The target was small ribosomal subunit protein bS20 from Lactobacillus delbrueckii subsp. bulgaricus: MPQIKSAIKRVKTQAVANERNAAQLSTMRTAVKKFKAAQAAGADNASELYVAAIRELDKAASKGLIHKNKATRDKSRLAKLAK

The starting design was an 84-residue minibinder: SLERERRRVIRLYENLVRRLRRVRRISPYRDEIDELIRVIERFVRNFERAARRSGDYSRVLRNAYRSYDTAARAVERLEAAASD

Structure prediction before any mutation:
């Protein structure tokens, strides 16, 4: 039945998208955590990790995974830590 | 609470799997049902992992409810087809 196969395809398409979105949120949170740890330790790569964390926050906001206002607040908090 | 919402989402999907297993007994679409069960079970595992790591994210919960609606409609169609 075309209706049944089409319905299953929609479930599969949404499941793949949700899996990708969950992985992107995990990547974002890991990037933020790595920067915070590097900054607290005074590590040489803290500046690089800061840029990566900002980029992941912006990417998540543009994809709608977090609200734009949350991304702005989180970026502001990271900038204060980087000083 | 996020934990309460997480458990509710998981229960909704588990109910869909139980319905699929029931209709599988009489359906001519057993292969399609098995595929859908695998997809739903994989989603639940990934959702559980993401919810634990992400903490506070309402948009991932909202997407899980939307995916539930899509899956529930697929289950309903399989149930209706089994009644024919």

The site ran along a helical stretch of the target, from nonpolar Ile4, Ala7, Ile8 and Val11 to polar Gln14, Asn18 and Glu19, and included a loop around Leu65. The binder met it mainly with helices 2 and 3. All structures were modeled rather than measured, so every effect on binding should be read as a prediction. Each mutant was made from, and compared with, the current lead, the best design up to that point.

The first mutant changed binder Asn46 to Lys and Arg77 to Glu. Asn46, in helix 2, had hydrogen-bonded to target Glu19, while Arg77, in helix 3, lay near the similarly charged target Arg10. After these mutations, the binder was predicted to hold the target more loosely. No reliable pose emerged, so contacts could not explain why two seemingly complementary charges failed to help.

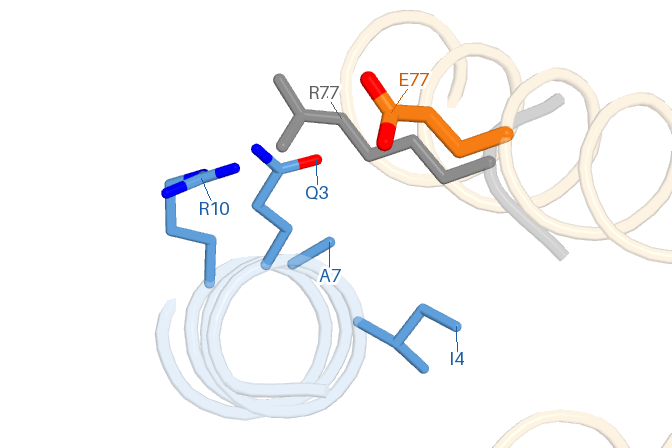
Binder Arg77 to Glu, laid onto the earlier pose near target Ile4, Ala7 and Arg10, with the old side chain gray, the new one orange and target residues blue. These views use one predicted model apiece and draw its polar contacts as dashes; some don't hold up in repeat predictions, and the text doesn't count them.

Arg77 to Glu was then paired with Arg59 to Glu. Binder Arg59 had rested against the target loop, hydrogen-bonding to the Gly64 backbone. With both in place, predicted binding was about the same, and the starting design remained the lead. Glu59 lost that bond but still touched target Leu65 and Ile66, while Glu77 only grazed the target. The backbone bond seemed dispensable.

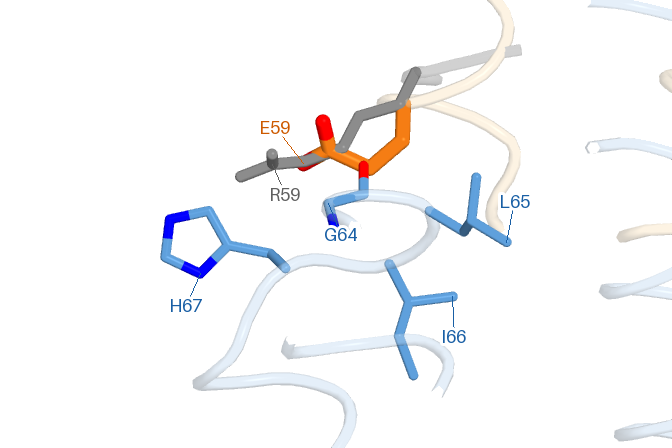
Binder Arg59 to Glu beside target Gly64, Leu65, Ile66 and His67.

Another mutant combined Ile26 to Arg, at a helix 1 position with no lasting target contact, and Arg77 to Ala, near target Arg10. The modeled complex bound more tightly, and this mutant became the current lead. Arg26 made no steady contact either, Ala77 brushed target Ile4, and binder Val39 and Phe43 gained packing on target Val11. Relief of charge repulsion may have helped, although Glu77 had brought no gain in its pairings and Arg26 could have contributed.

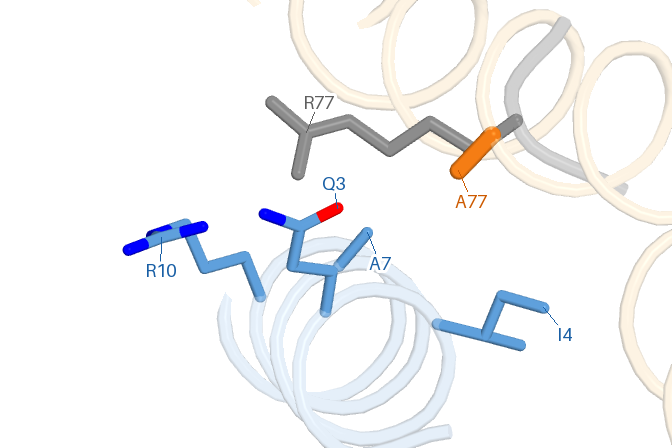
Binder Arg77 to Ala beside target Gln3, Ile4, Ala7 and Arg10.

In helix 3, Ala74 to Ile and Ala81 to Ile enlarged residues that had, respectively, sat against target Ala7 and skimmed target Ile4. Introduced into the lead, they were a large predicted setback for binding. The binder could not be placed with confidence, so crowding by the branched side chains was only a possible explanation.

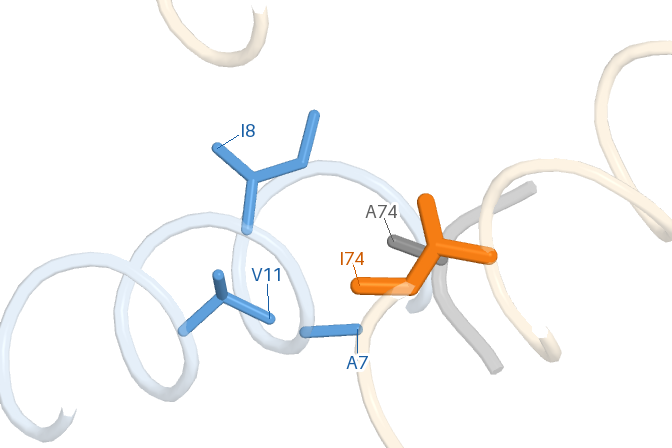
Binder Ala74 to Ile beside target Ala7, Ile8 and Val11.

Ala74 to Phe, again opposite target Ala7, came with Asn63 to Arg, where the asparagine had lightly touched target Gln14 and Asn18. Once these were introduced, the computed interaction weakened greatly. There was again no trustworthy pose to interpret, though this mutant shared added bulk at position 74 with the previous one.

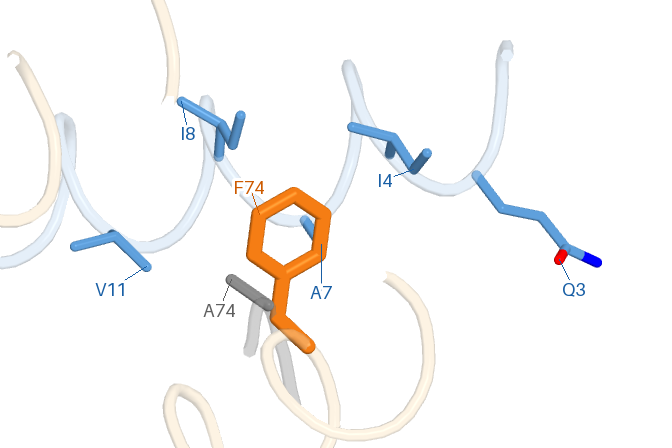
Binder Ala74 to Phe, laid onto the earlier pose near target Ile4, Ala7, Ile8 and Val11.

Ala74 to Phe was next combined with Ser67 to Leu, replacing a serine hydrogen-bonded to target Asn18. Under these mutations, predicted affinity moved downward. Leu67 lay against target Val11, Gln14 and Ala15, and Phe74 against Ile4, Ala7 and Ile8. However, the serine's bond was gone, and binder Val39 and Phe43 left target Val11. The new packing apparently displaced more useful interactions.

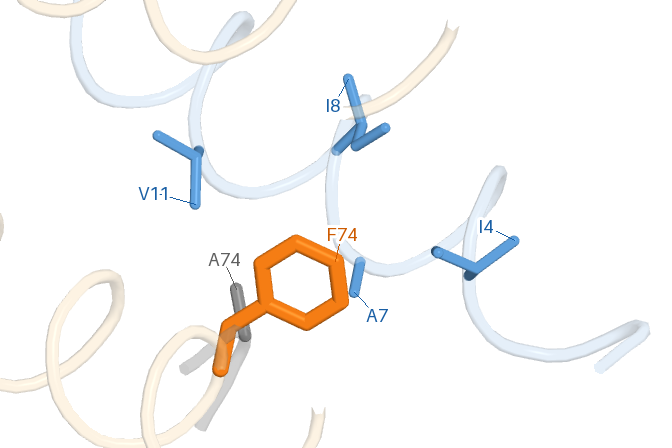
Binder Ala74 to Phe beside target Ile4, Ala7, Ile8 and Val11.

Arg53 to Tyr and Arg59 to Ile followed. Binder Arg53 had leaned on target Arg29, while Arg59 touched target Leu65 and bonded to the Gly64 backbone. After these mutations, the binder was expected to hold on more tightly, and both were carried forward. Tyr53 contacted target Leu25, Ser26 and Arg29, and Ile59 settled against Leu65, Ile66 and His67. Either could have helped by giving a partly nonpolar surface a better partner than arginine.

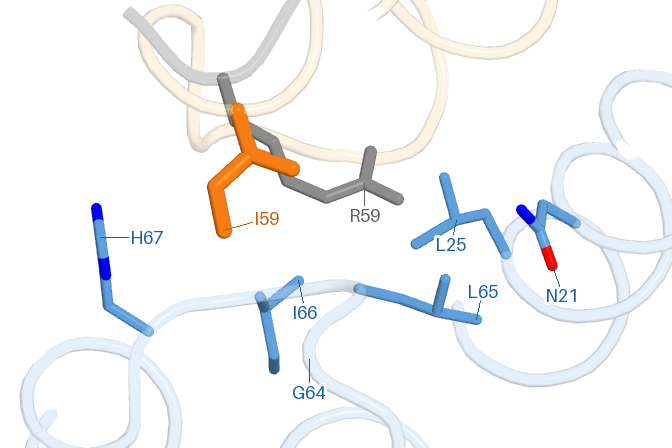
Binder Arg59 to Ile beside target Leu25, Leu65, Ile66 and His67.

The next mutant carried Asn46 to Arg and Tyr53 to Arg. Asn46 had touched target Asn18 and hydrogen-bonded to Glu19, and Tyr53 had covered the patch around target Leu25. With these in place, modeled binding was far weaker than for the current lead. Arg46 formed a salt bridge with target Glu19, but Arg53 faced the positive charge of target Arg29, and binder Val39 and Phe43 lost target Val11. The salt bridge probably could not repay the lost central packing.

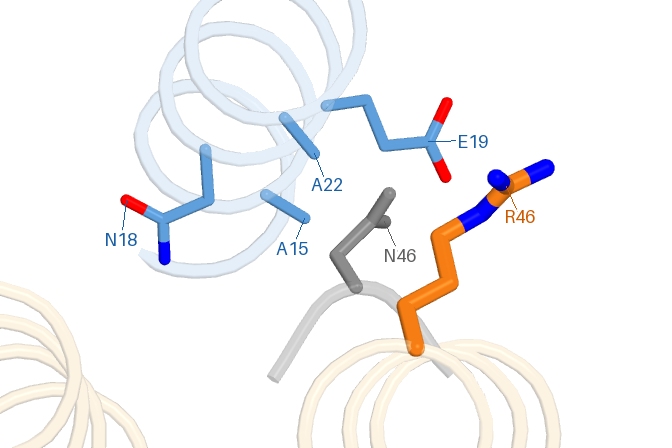
Binder Asn46 to Arg beside target Ala15, Asn18, Glu19 and Ala22.

Ser67 to Leu and Ala74 to Phe were tried on the newer lead, where the old residues still met target Asn18 and Ala7, respectively. The complex was predicted to bind less tightly. The pose shifted, with Phe74 reaching as far as target Met1 and Leu67 lying on Val11, which binder Val39 and Phe43 again gave up. Bulk on this face of helix 3 seemed to compete with helix 2.

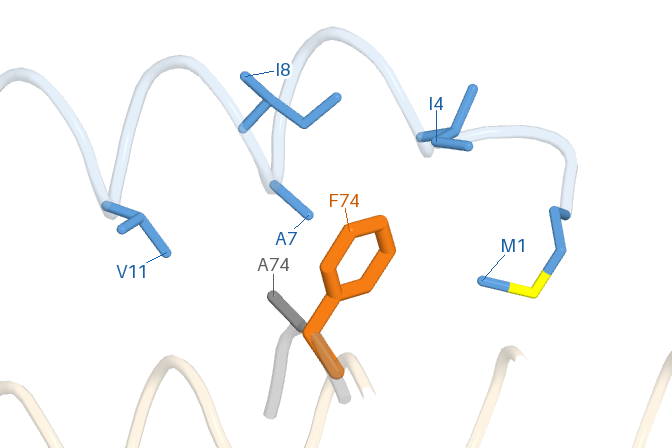
Binder Ala74 to Phe beside target Met1, Ile4, Ala7 and Ile8.

Val39 to Leu was paired with Tyr53 to Arg. Val39 had contacted target Val11 and Lys12, and Tyr53 target Leu25, Ser26 and Arg29. Together they were a large predicted improvement, and this mutant became the current lead. Leu39 kept the valine's partners, while binder Glu35 traded its salt bridge with target Lys12 for contact with Ile8. Because Arg53 restored a like-charge pairing with target Arg29, a snugger fit of the longer leucine was the likelier cause, though it was not tested alone.

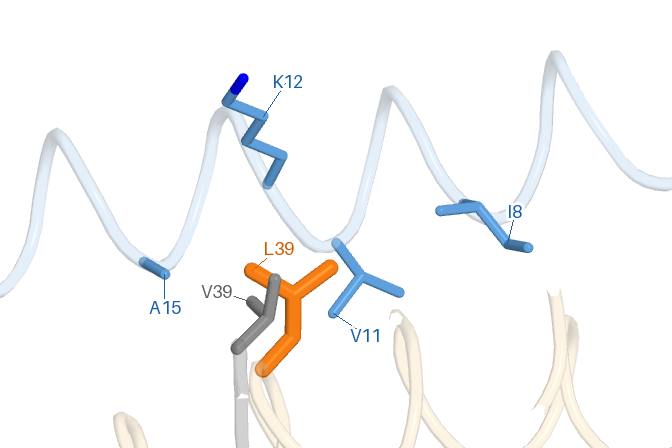
Binder Val39 to Leu beside target Ile8, Val11, Lys12 and Ala15.

Ile59 to Arg and Thr70 to Asp altered residues that had rested, respectively, on the target loop and on target Arg10 and Val11. Once they were introduced, the modeled interaction weakened sharply. Arg59 regained its bond to the target Gly64 backbone but lacked the contacts with Leu65 and His67, and Asp70 scarcely reached the target, forming no salt bridge with Arg10. Exchanging packing for charge was plausibly costly at either position.

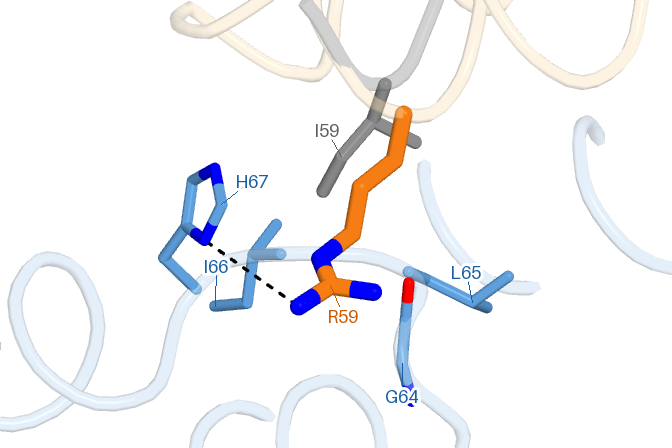
Binder Ile59 to Arg beside target Gly64, Leu65, Ile66 and His67.

Leu36 to Met and Ile59 to Leu came next. Leu36 had touched target Val11, and Ile59 target Leu65, Ile66 and His67. Under these mutations, computed affinity fell. Met36 added contact with target Ile8, but Leu59 no longer reached Leu65. Since both positions stayed nonpolar, side-chain shape appeared to matter as well as hydrophobicity.

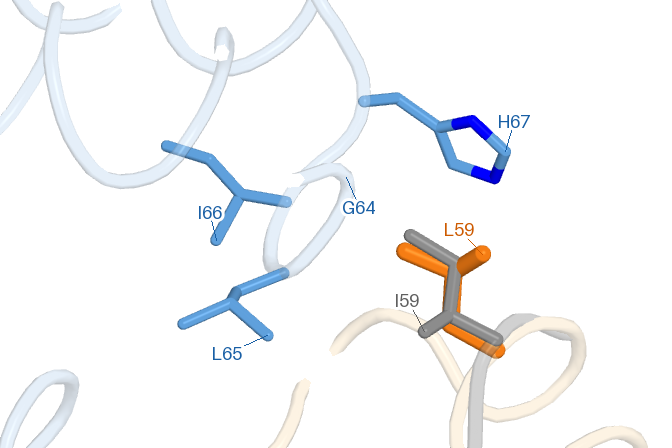
Binder Ile59 to Leu beside target Gly64, Leu65, Ile66 and His67.

Another mutant joined Glu32 to Asp with Leu78 to Asp. Both old residues had lain against target Ile4, and Glu32 also against Ile8. After the mutations, the binder was predicted to hold on far more loosely. Asp32 retained only Ile8, Asp78 put a charge against Ile4, and in the shifted pose binder Phe43 lost target Val11 and Gln14. Short, charged side chains were probably poor cover for these isoleucines.

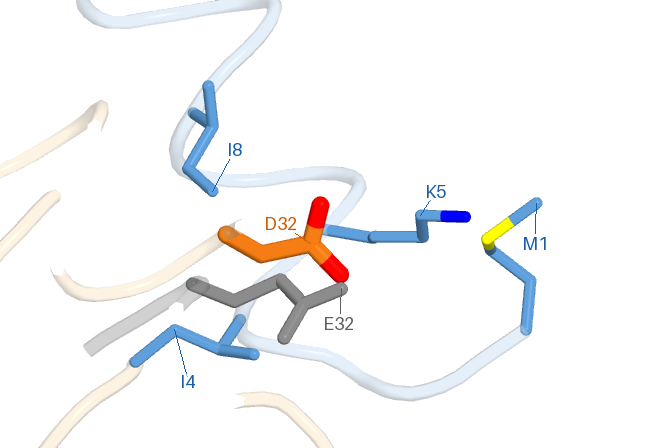
Binder Glu32 to Asp beside target Met1, Ile4, Lys5 and Ile8.

Phe43 to Lys was combined with Leu78 to Ile. The phenylalanine had spanned target Val11, Gln14 and Ala15, and the leucine had met target Ile4. With both in place, predicted binding was much weaker. Ile78 still touched Ile4, whereas Lys43 offered only a hydrogen bond to target Gln14. Losing the broad aromatic surface at the center of the site was the more likely cause.

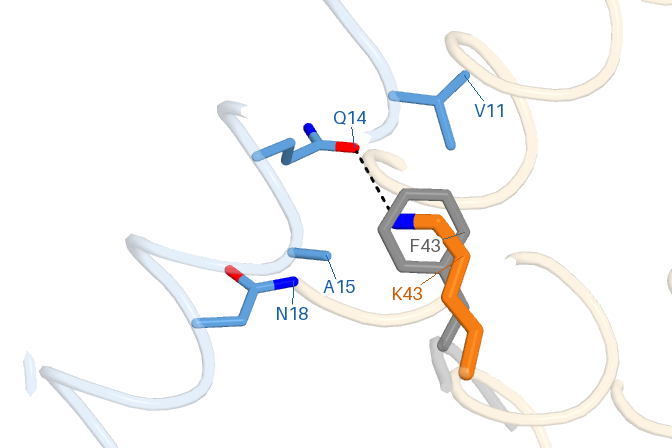
Binder Phe43 to Lys beside target Val11, Gln14, Ala15 and Asn18.

In the binder's loops, Tyr29 to Trp accompanied Asp56 to Tyr. Tyr29 had contacted target Met1 and Ile4, and Asp56 target His67. The modeled complex bound less tightly than that of the current lead. Trp29 kept only Ile4, and Tyr56 found no stable partner, suggesting that the larger side chains fitted these edges less well.

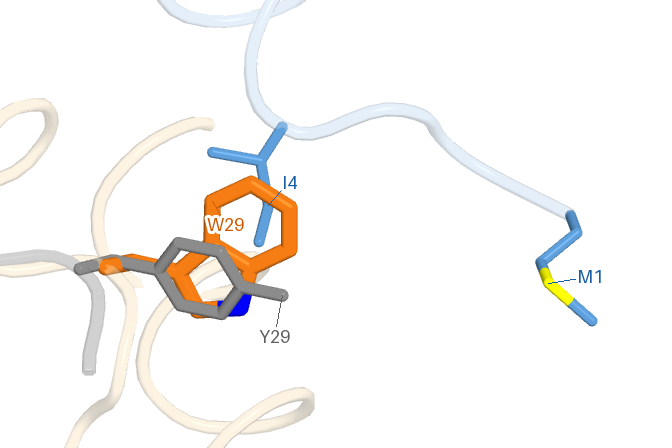
Binder Tyr29 to Trp beside target Met1 and Ile4.

Glu35 to Leu and Asp56 to Glu replaced residues touching target Ile8 and His67, respectively. Introduced together, they were predicted to be roughly neutral for binding and were not kept. Leu35 stayed on Ile8, while Glu56 hydrogen-bonded to His67 and reached target Ile66 and Lys70. The contacts did not explain why these additions brought no gain.

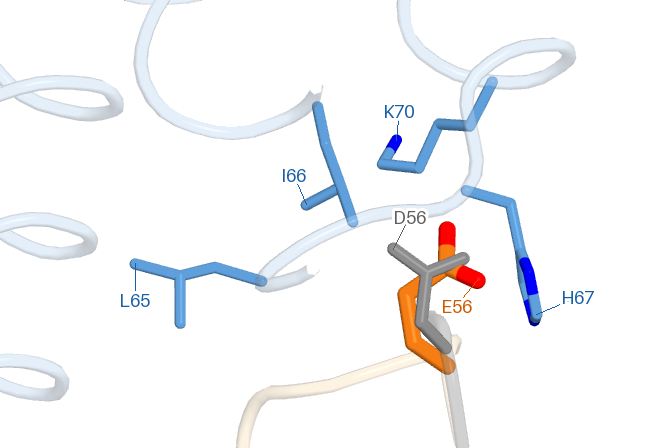
Binder Asp56 to Glu beside target Leu65, Ile66, His67 and Lys70.

Glu32 to Trp was paired with Asn46 to Leu. Glu32 had lain across target Ile4 and Ile8, and Asn46 against target Asn18. Once the pair was introduced, the predicted interaction weakened. Trp32 additionally touched target Lys5, and Leu46 target Glu19. Placing nonpolar groups beside charged residues may have hindered their hydration, but the contacts gave no clear cause.

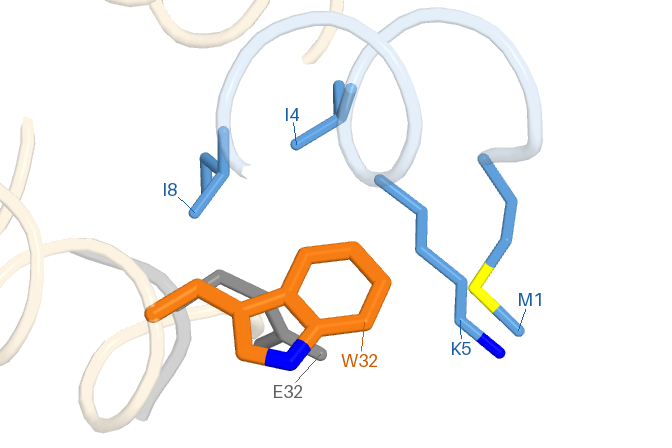
Binder Glu32 to Trp beside target Met1, Ile4, Lys5 and Ile8.

Val17 to Ala, at a helix 1 position without persistent target contact, came with Ile59 to Arg, opposite target Leu65, Ile66 and His67. Under these mutations, predicted affinity dropped steeply. Arg59 bonded to the target Gly64 backbone but missed Leu65, and binder Asp56 and Ser58 lost target His67. Arginine probably disturbed the fit against the loop, although the smaller Ala17 might also have loosened the binder's own fold.

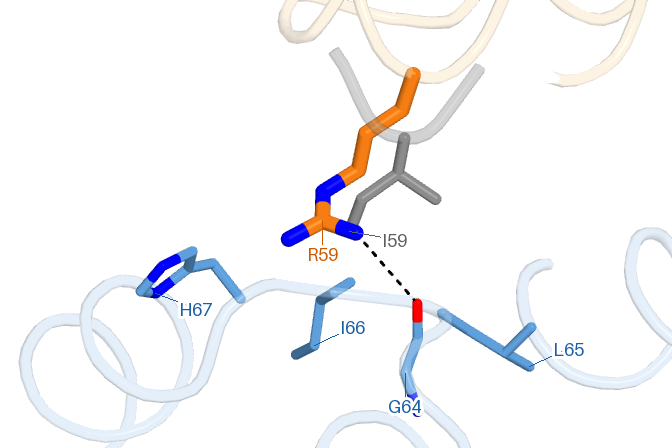
Binder Ile59 to Arg beside target Gly64, Leu65, Ile66 and His67.

The best design overall carried Ile26 to Arg, Val39 to Leu, Arg59 to Ile and Arg77 to Ala, with position 53 back at its original arginine. Its interface was modeled with confidence, and its predicted binding was far better than that of the starting design.

Its sequence was: SLERERRRVIRLYENLVRRLRRVRRRSPYRDEIDELIRLIERFVRNFERAARRSGDYSIVLRNAYRSYDTAARAVEALEAAASD

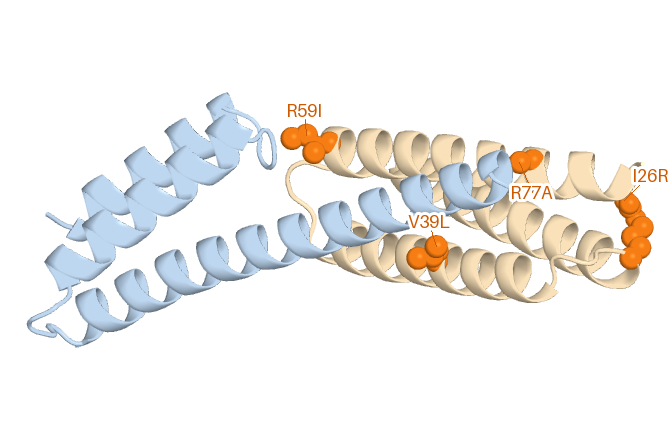
The final complex, with the target pale blue, the binder pale orange and side chains that differ from the start as orange spheres.

Taken together, the predictions favored a nonpolar center, with binder Leu36, Leu39 and Phe43 gathered around target Val11 and Thr70 alongside. At one end, binder Tyr29, Glu32 and Leu78 covered target Ile4, and a small Ala74 faced target Ala7. At the other, isoleucine at binder position 59 appeared to suit the target's Leu65 to His67 loop better than leucine or arginine. Modest polar side chains completed the fit, with binder Asn46, Asn63 and Ser67 around target Asn18, and Ser58 hydrogen-bonded to target His67. Alanine at binder position 77 avoided a like charge near target Arg10.

Because mutations came in pairs, these preferences remained inferences. The predictions disfavored bulk at binder positions 67 and 74, charge at 43, 70 and 78, larger residues at 46, and bigger aromatic groups in the loops. Above all, they favored preserving the packing on target Val11 and the target loop over gaining a salt bridge or hydrogen bond at its expense.